A tryptophan, the largest of the amino acids, sits on a loop of the mRNA interferase from Caulobacter sp. BK020. This protein, possibly one domain of a larger whole, is the target for a helical minibinder of 71 residues. All structures and binding effects here are model predictions, and experiments might show something different.

The target sequence is: MVTGGDVARGEVWLANFDPTIGREIQKTRPCVIVSPNELNTTVRTLLVVPMTTKGWVTSFRVPVVFNGKDGLLVPDQMRSIDRRRLRKKLGALAADELETLLGVVRTIFET

The starting binder is: SEEEEEEEEEEEIYGKRWLRKRRKLGRIARRFKRTDNKEEVLKELIEFLNQVSPEIAKELIEMFPILIHML

A model of the two together, with the target as the first chain:
Amino acid sequence: MVTGGDVARGEVWLANFDPTIGREIQKTRPCVIVSPNELNTTVRTLLVVPMTTKGWVTSFRVPVVFNGKDGLLVPDQMRSIDRRRLRKKLGALAADELETLLGVVRTIFET
Amino acid sequence: SEEEEEEEEEEEIYGKRWLRKRRKLGRIARRFKRTDNKEEVLKELIEFLNQVSPEIAKELIEMFPILIHML
Repeated sequence: MVTGGDVARGEVWLANFDPTIGREIQKTRPCVIVSPNELNTTVRTLLVVPMTTKGWVTSFRVPVVFNGKDGLLVPDQMRSIDRRRLRKKLGALAADELETLLGVVRTIFET
Repeated sequence: SEEEEEEEEEEEIYGKRWLRKRRKLGRIARRFKRTDNKEEVLKELIEFLNQVSPEIAKELIEMFPILIHML
């Protein structure tokens, strides 16, 4: 059984996402865990920010280079997901990238 | 391709629709942390949840305790 102890804030995971609207096709996408570790060990639900190779670059999205490829973190598309939807750990963000992302995430909830 | 463009548009629409709801939830969470009157804020949360579809409400309910720890 996979526990919350195997999941940490800042890690990048491949995950299955529920269809967004009206039962569209379920998607498997990379995403960053942004929920606090205190909860990641005890609660089934995680907050994640998807990563994409396409989409509009805006001031509230974070360009990154991950595993040698350009990507874009899209906090405005943040989801809550059950940890059982995680499929494969791909790595983790650098500390500065994570701090930038978390700052943007907090801003989304204020504005 | 047309399919990829359609998927991108659907994700952007989803993001915009949920963004406003997430912002409101965040304001409620921040007040919950600051207030001496937790019951009043929880009543506000319940009223908000009654204004959205059950699917959206479920996600917001799951998100709320996480936001309290994050914000």

At the outset, the binder's first helix runs past charged target residues, including Lys27, Arg29, Arg61 and Glu110. Its third helix covers a largely nonpolar surface formed by target Pro36, Leu39, Leu47 and Phe109. Each variant is made from the best design so far, called the reference, and compared with it.

The variant with E59R and L71V is predicted to lower affinity. In the reference, binder Glu59 in the third helix hydrogen-bonds to the backbone of target Ser80, and Leu71 at the chain's end rests on target Phe109. The variant has no reliable pose, so its contacts cannot be read. Arginine might be repelled by target Arg79, and valine has less reach than leucine, but their effects cannot be separated. Neither is kept.

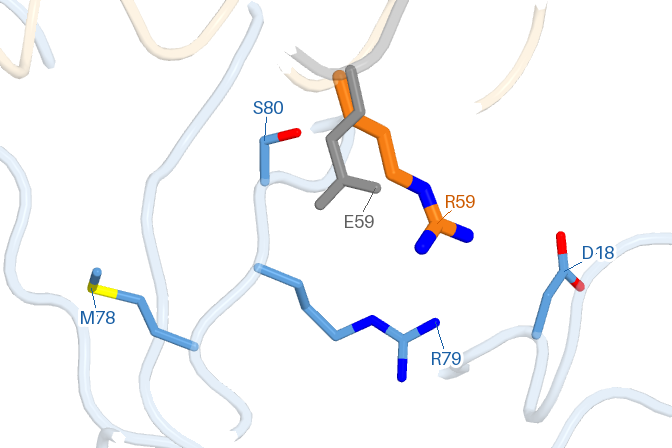
E59R near target Asp18, Met78, Arg79 and Ser80, with the old side chain in gray, the new one in orange and target residues in blue. These views use one predicted model apiece and draw its polar contacts as dashes; a bond that most other predictions lack is treated as absent in the text.

With R30K in place, the binder is expected to bind less well. Binder Arg30, in the first helix, lies against target Glu110, while the lysine variant cannot be placed with confidence. Since the charge is conserved, arginine's broad guanidinium group may be what matters. Arg30 stays.

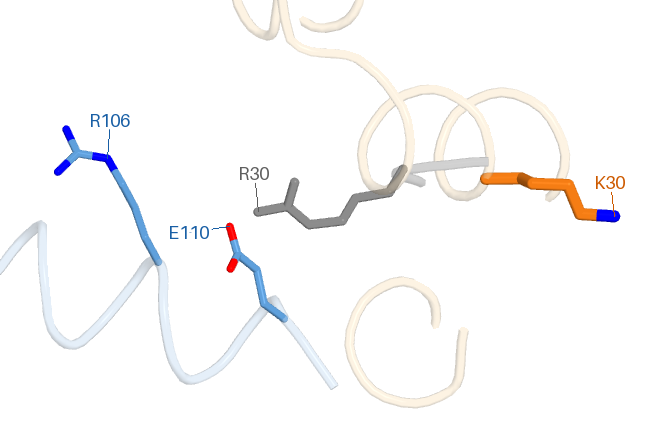
R30K beside target Arg106 and Glu110.

In the R22F variant, the modelled bond with the target is far stronger. Binder Arg22, in the first helix, hydrogen-bonded to the backbone of target Asp76 and Met78. Phenylalanine instead nestles against target Met78, Ile108 and Phe109, suggesting that this greasy patch rewards a buried ring more than a charged group. Binder Leu19 also finds target Phe60, and binder Glu62 bonds to target Ser80, although salt bridges to target Arg29 and Arg61 are lost. This becomes the reference.

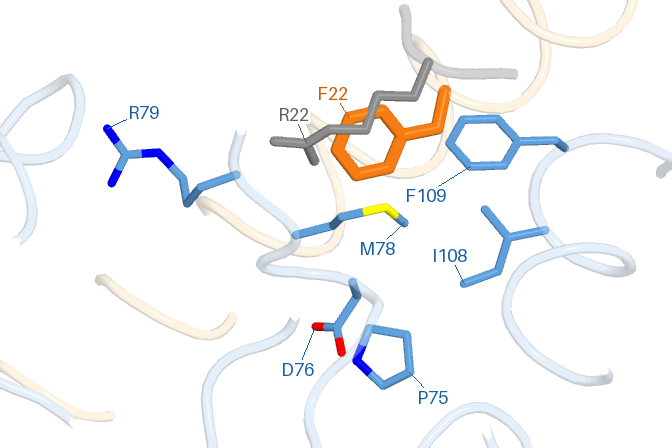
R22F among target Met78, Ile108 and Phe109.

Variant H69Y is predicted to reduce affinity. Binder His69, late in the third helix, touches target Pro36 and Leu39. Tyrosine keeps these partners and adds target Glu38, but binder Phe22 loses target Ile108 and binder Met63 loses target Arg79. The larger ring may disturb the fit elsewhere, so an added contact need not be a gain. His69 is retained.

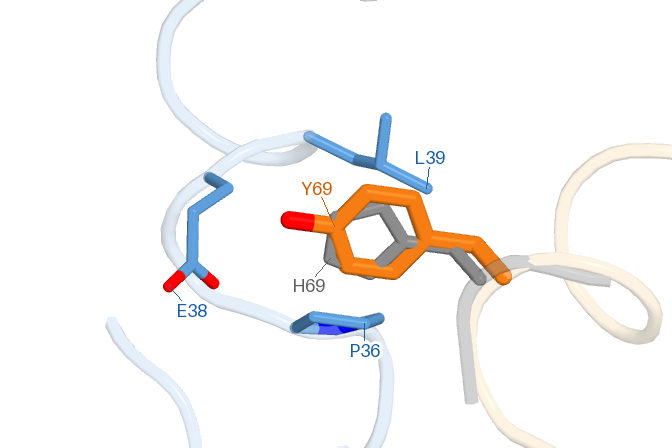
H69Y with target Pro36, Glu38 and Leu39.

With Y14S and L71Y together, the binder is expected to bind far worse. In the reference, binder Tyr14 leans on target Gln77 and Leu71 on target Phe109. No trustworthy pose emerges for the variant. Removing a ring from the first helix could leave a gap, and adding one at the chain's end could crowd the target, but neither can be singled out. Both are dropped.

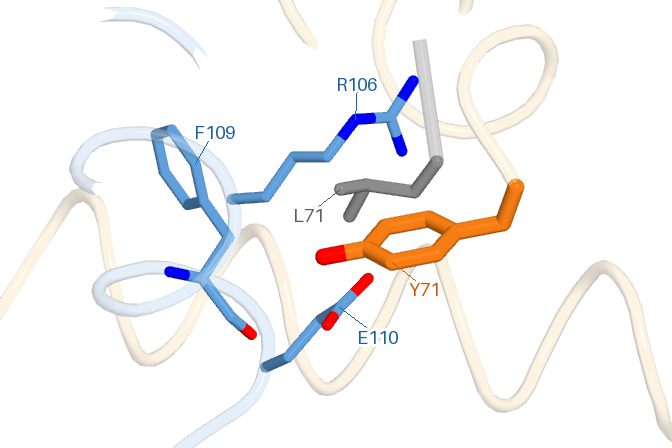
L71Y, laid onto the earlier design's pose, near target Arg106, Phe109 and Glu110.

In the variant with E6Q and E11I, the computed bond is about as strong as in the reference. Neither binder glutamate, both early in the first helix, has a steady target partner, and Gln6 finds none either. Ile11 reaches target Thr52, and its backbone hydrogen-bonds to target Gln77. These additions bring no clear benefit, and the reference stands.

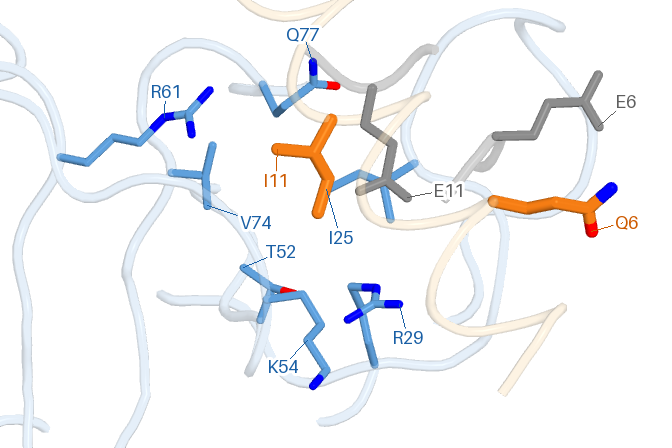
E11I and E6Q, with target residues including Thr52 and Gln77.

The pair E59A and L67V is predicted to enhance affinity. Binder Glu59 had a salt bridge with target Arg79 and a hydrogen bond to the Ser80 backbone, whereas alanine only grazes these residues and target Ile21. Val67, further along the third helix, keeps leucine's contact with target Phe109. Meanwhile binder Trp18 settles against target Arg79, and binder Arg23 against target Ile108. Smaller side chains may let the helices seat better, though neither mutation can claim the credit alone. Both enter the reference.

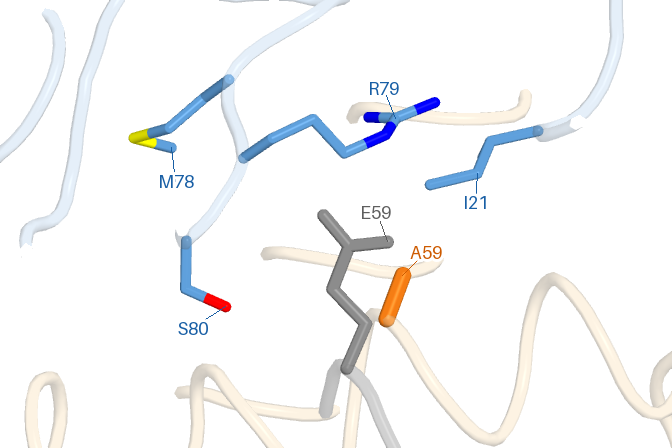
E59A facing target Ile21, Met78, Arg79 and Ser80.

With E10K and K16L in the first helix, the binder is expected to bind more weakly. Binder Glu10 only brushed target Arg23, and lysine has no lasting partner. Leu16 keeps lysine's contact with target Phe60 and adds Trp56, the loop tryptophan. However, binder Glu8 leaves that ring, binder Glu11 loses its salt bridge with target Arg61, and binder Trp18 leaves target Arg79. New salt bridges elsewhere apparently do not compensate, and the pair is discarded.

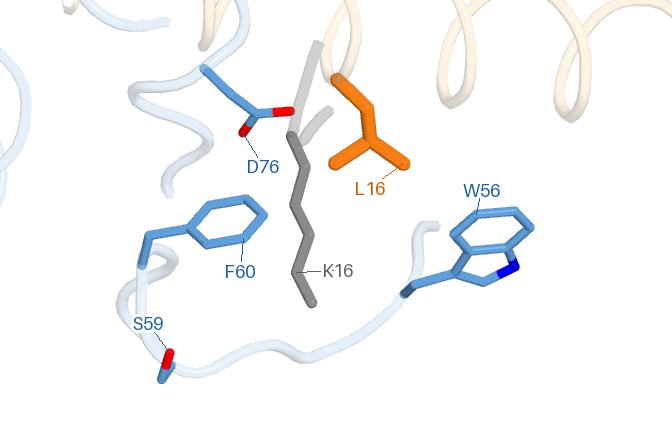
K16L near target Trp56, Ser59, Phe60 and Asp76.

In the E8W variant, the modelled bond is weaker than in the reference. Binder Glu8 lies against target Trp56, but a tryptophan in its place hardly reaches that ring. The pose shifts, breaking the salt bridge between binder Glu11 and target Arg61 and pulling binder Trp18 and Arg23 from their partners. The indole may be too bulky to sit where glutamate did. Glu8 stays.

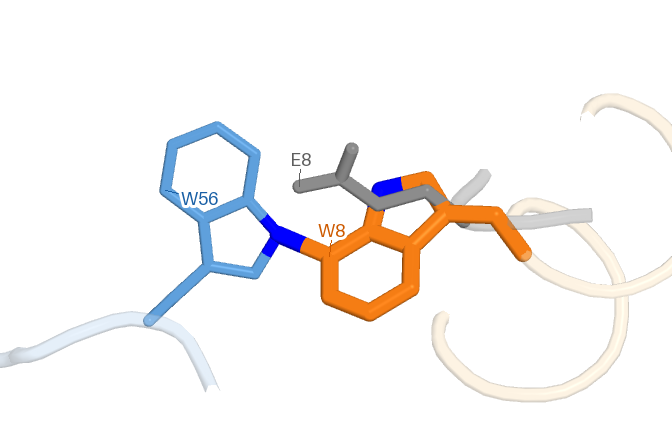
E8W beside target Trp56, with the old binder laid onto the new pose.

Variant E12H is predicted to leave affinity about the same. Binder Glu12, in the first helix, rests on target Phe60, while histidine just skims target Thr58. Neither that contact nor the negative charge appears essential here. The reference is unchanged.

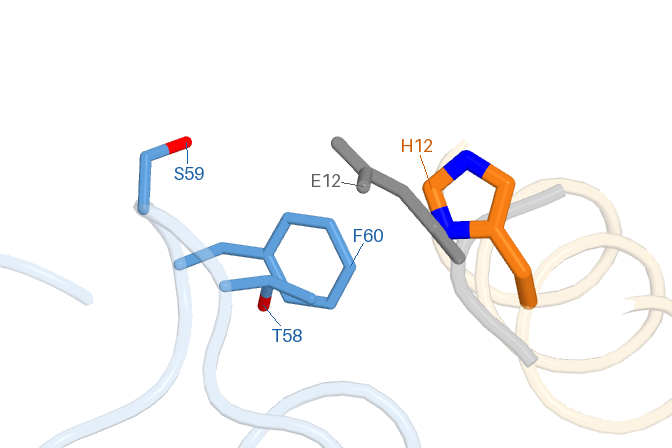
E12H near target Thr58, Ser59 and Phe60.

With E4D and E62D in place, the binder is expected to bind about equally well. Binder Asp4 touches target Trp56 as glutamate did. In the third helix, Asp62 remains at the fringe of target Ser80 and also brushes Thr45. Both mutations shorten a side chain while keeping its charge, which seems tolerated, but they are not carried forward.

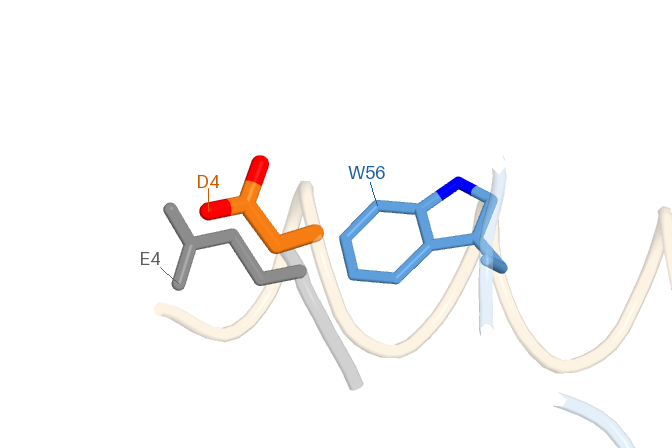
E4D next to target Trp56.

In the A59N variant, the computed bond is stronger than in the reference. Binder Ala59 made only glancing contact with the target. Asparagine fits against target Ile21 and Arg79 and forms hydrogen bonds with target Ser80 that involve both backbone and side-chain atoms. A compact, neutral amide can donate and accept hydrogen bonds, which probably suits this stretch of strand. Although binder Trp18 loses target Arg79, the variant becomes the reference.

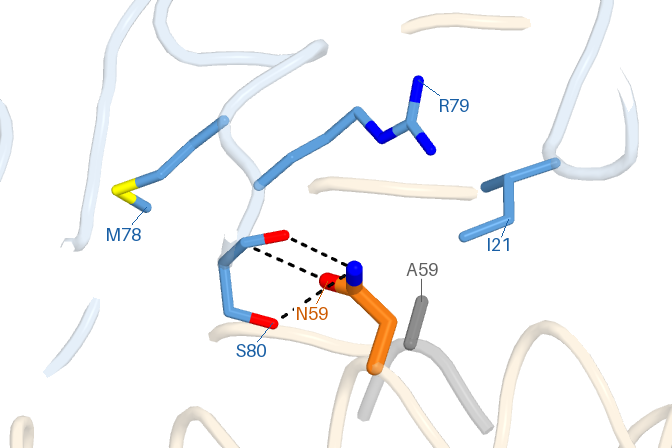
A59N with target Ile21, Met78, Arg79 and Ser80.

Variant E12D is predicted to lower affinity. Binder Glu12 now lies across target Thr58 and Phe60, and the shorter aspartate gives these up for a salt bridge with target Arg61. Since histidine also let go of Phe60 without a penalty, lost packing is an incomplete explanation. A charge held so close to the backbone may fit poorly, and aspartate also favors helices less. The mutation is dropped.

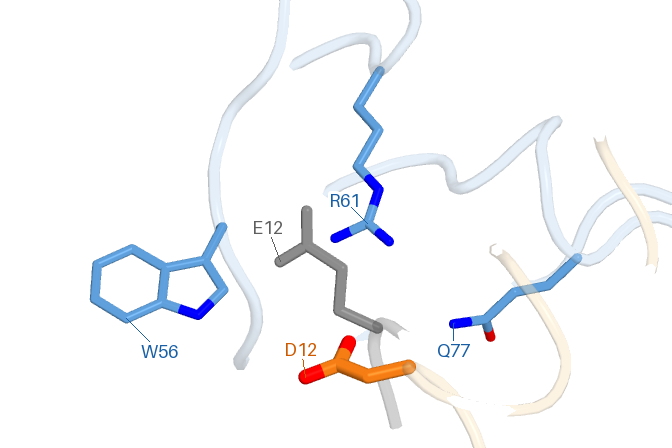
E12D near target Trp56, Arg61 and Gln77, with the old binder laid onto the new pose.

With E4G in place, the binder is expected to bind much as before. Binder Glu4 is now only in marginal contact with target Trp56, as is glycine. A side chain this near the start of the helix seems to contribute little. The reference stands.

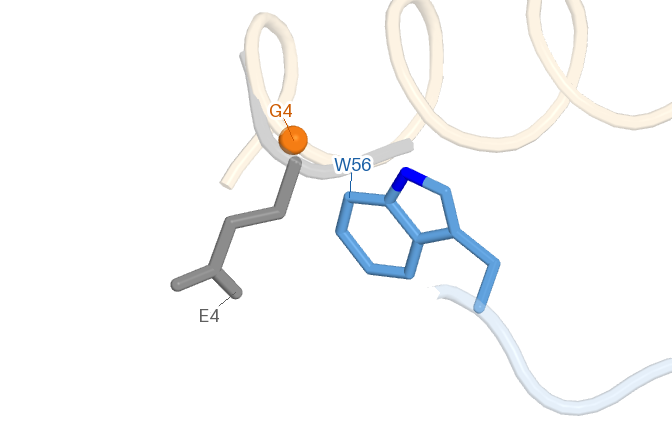
E4G beside target Trp56.

In the K21N variant, the modelled bond is weaker. Neither lysine nor asparagine at this binder position holds a steady target contact, so local contacts do not explain the result. Further along the helix, binder Glu8 and Glu11 leave target Trp56, while binder Glu7 pairs with target Lys27. Asparagine's poor helix propensity could be altering how the helix lies. Lys21 is kept.

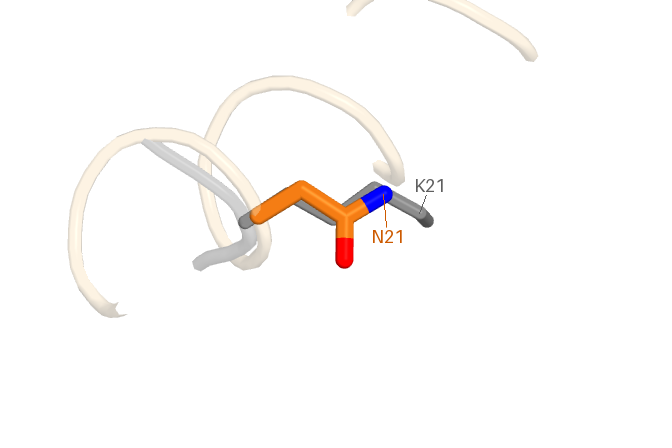
K21N, with no target residue close enough to be drawn.

Variant M63Y is predicted to reduce affinity sharply. Binder Met63, in the third helix, fits against target Leu47, Met78 and Arg79. Tyrosine abandons them to contact target Ser80 and hydrogen-bond to its backbone. Binder Glu8 and Glu11 again leave target Trp56, and new salt bridges along the first helix do not rescue the variant. A rigid ring probably cannot follow the contour that flexible methionine fills. Met63 remains.

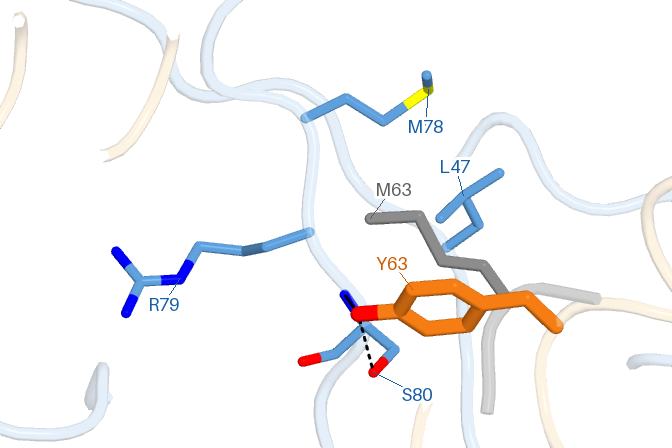
M63Y among target Leu47, Met78, Arg79 and Ser80.

With E12R and G15S together, the binder is expected to bind better. Binder position 12 moves from target Thr58 and Phe60 to Trp56, where arginine could make a cation–π interaction. Binder Gly15 scarcely met target Phe60 and Asp76, whereas serine touches target Trp56 and Asp76 and hydrogen-bonds to the aspartate. Binder Tyr14 and Trp18 also engage target Arg79, though binder Arg23 loses target Ile108. Either mutation or both may be responsible, and both are kept.

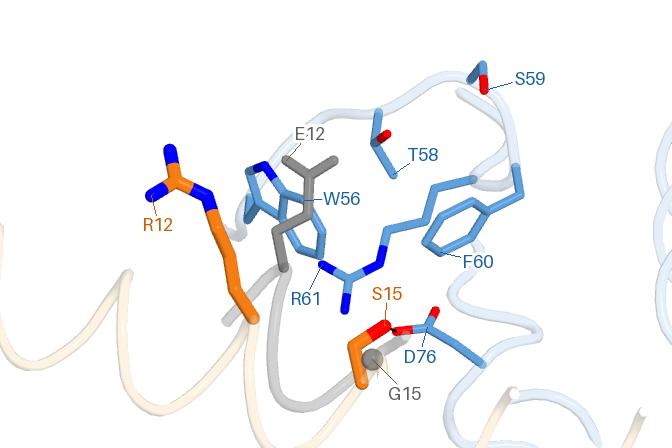
G15S and E12R, with target residues including Trp56, Phe60 and Asp76.

This variant is the best design overall, carrying E12R, G15S, R22F, E59N and L67V. It has a confidently modelled interface and is predicted to bind far better than the starting binder.

Its sequence is: SEEEEEEEEEERIYSKRWLRKFRKLGRIARRFKRTDNKEEVLKELIEFLNQVSPEIAKNLIEMFPIVIHML

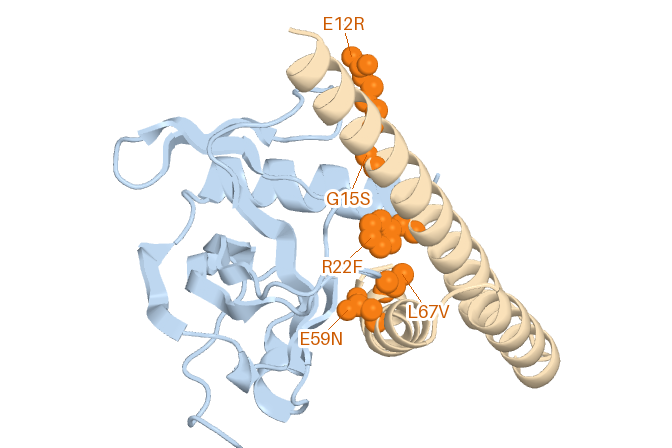
The whole final complex, with the target in pale blue, the binder in pale orange and side chains that differ from the start as orange spheres.

For this target, the predictions favor an aromatic ring at binder position 22, set against target Met78, Ile108 and Phe109. They favor a flexible nonpolar side chain at binder position 63 over target Leu47 and Met78, and a compact amide at 59 for hydrogen bonds with target Ser80. Binder Leu19, Ile66, Val67, Met70 and Leu71 extend the nonpolar contact, while Tyr14 and Trp18 meet target Arg79, and Arg30 holds target Glu110. Around target Trp56 and Asp76, the favored arrangement is binder Glu8 with Arg12 and Ser15, the latter pair tested only together. Binder position 4 is permissive.

The predictions disfavor bulkier rings at binder positions 8, 63 and 69, aspartate at 12, asparagine at 21 and lysine at 30. New salt bridges are a poor guide here, since several appear in variants predicted to bind worse. The modelled gains come with close nonpolar packing and well-placed hydrogen bonds.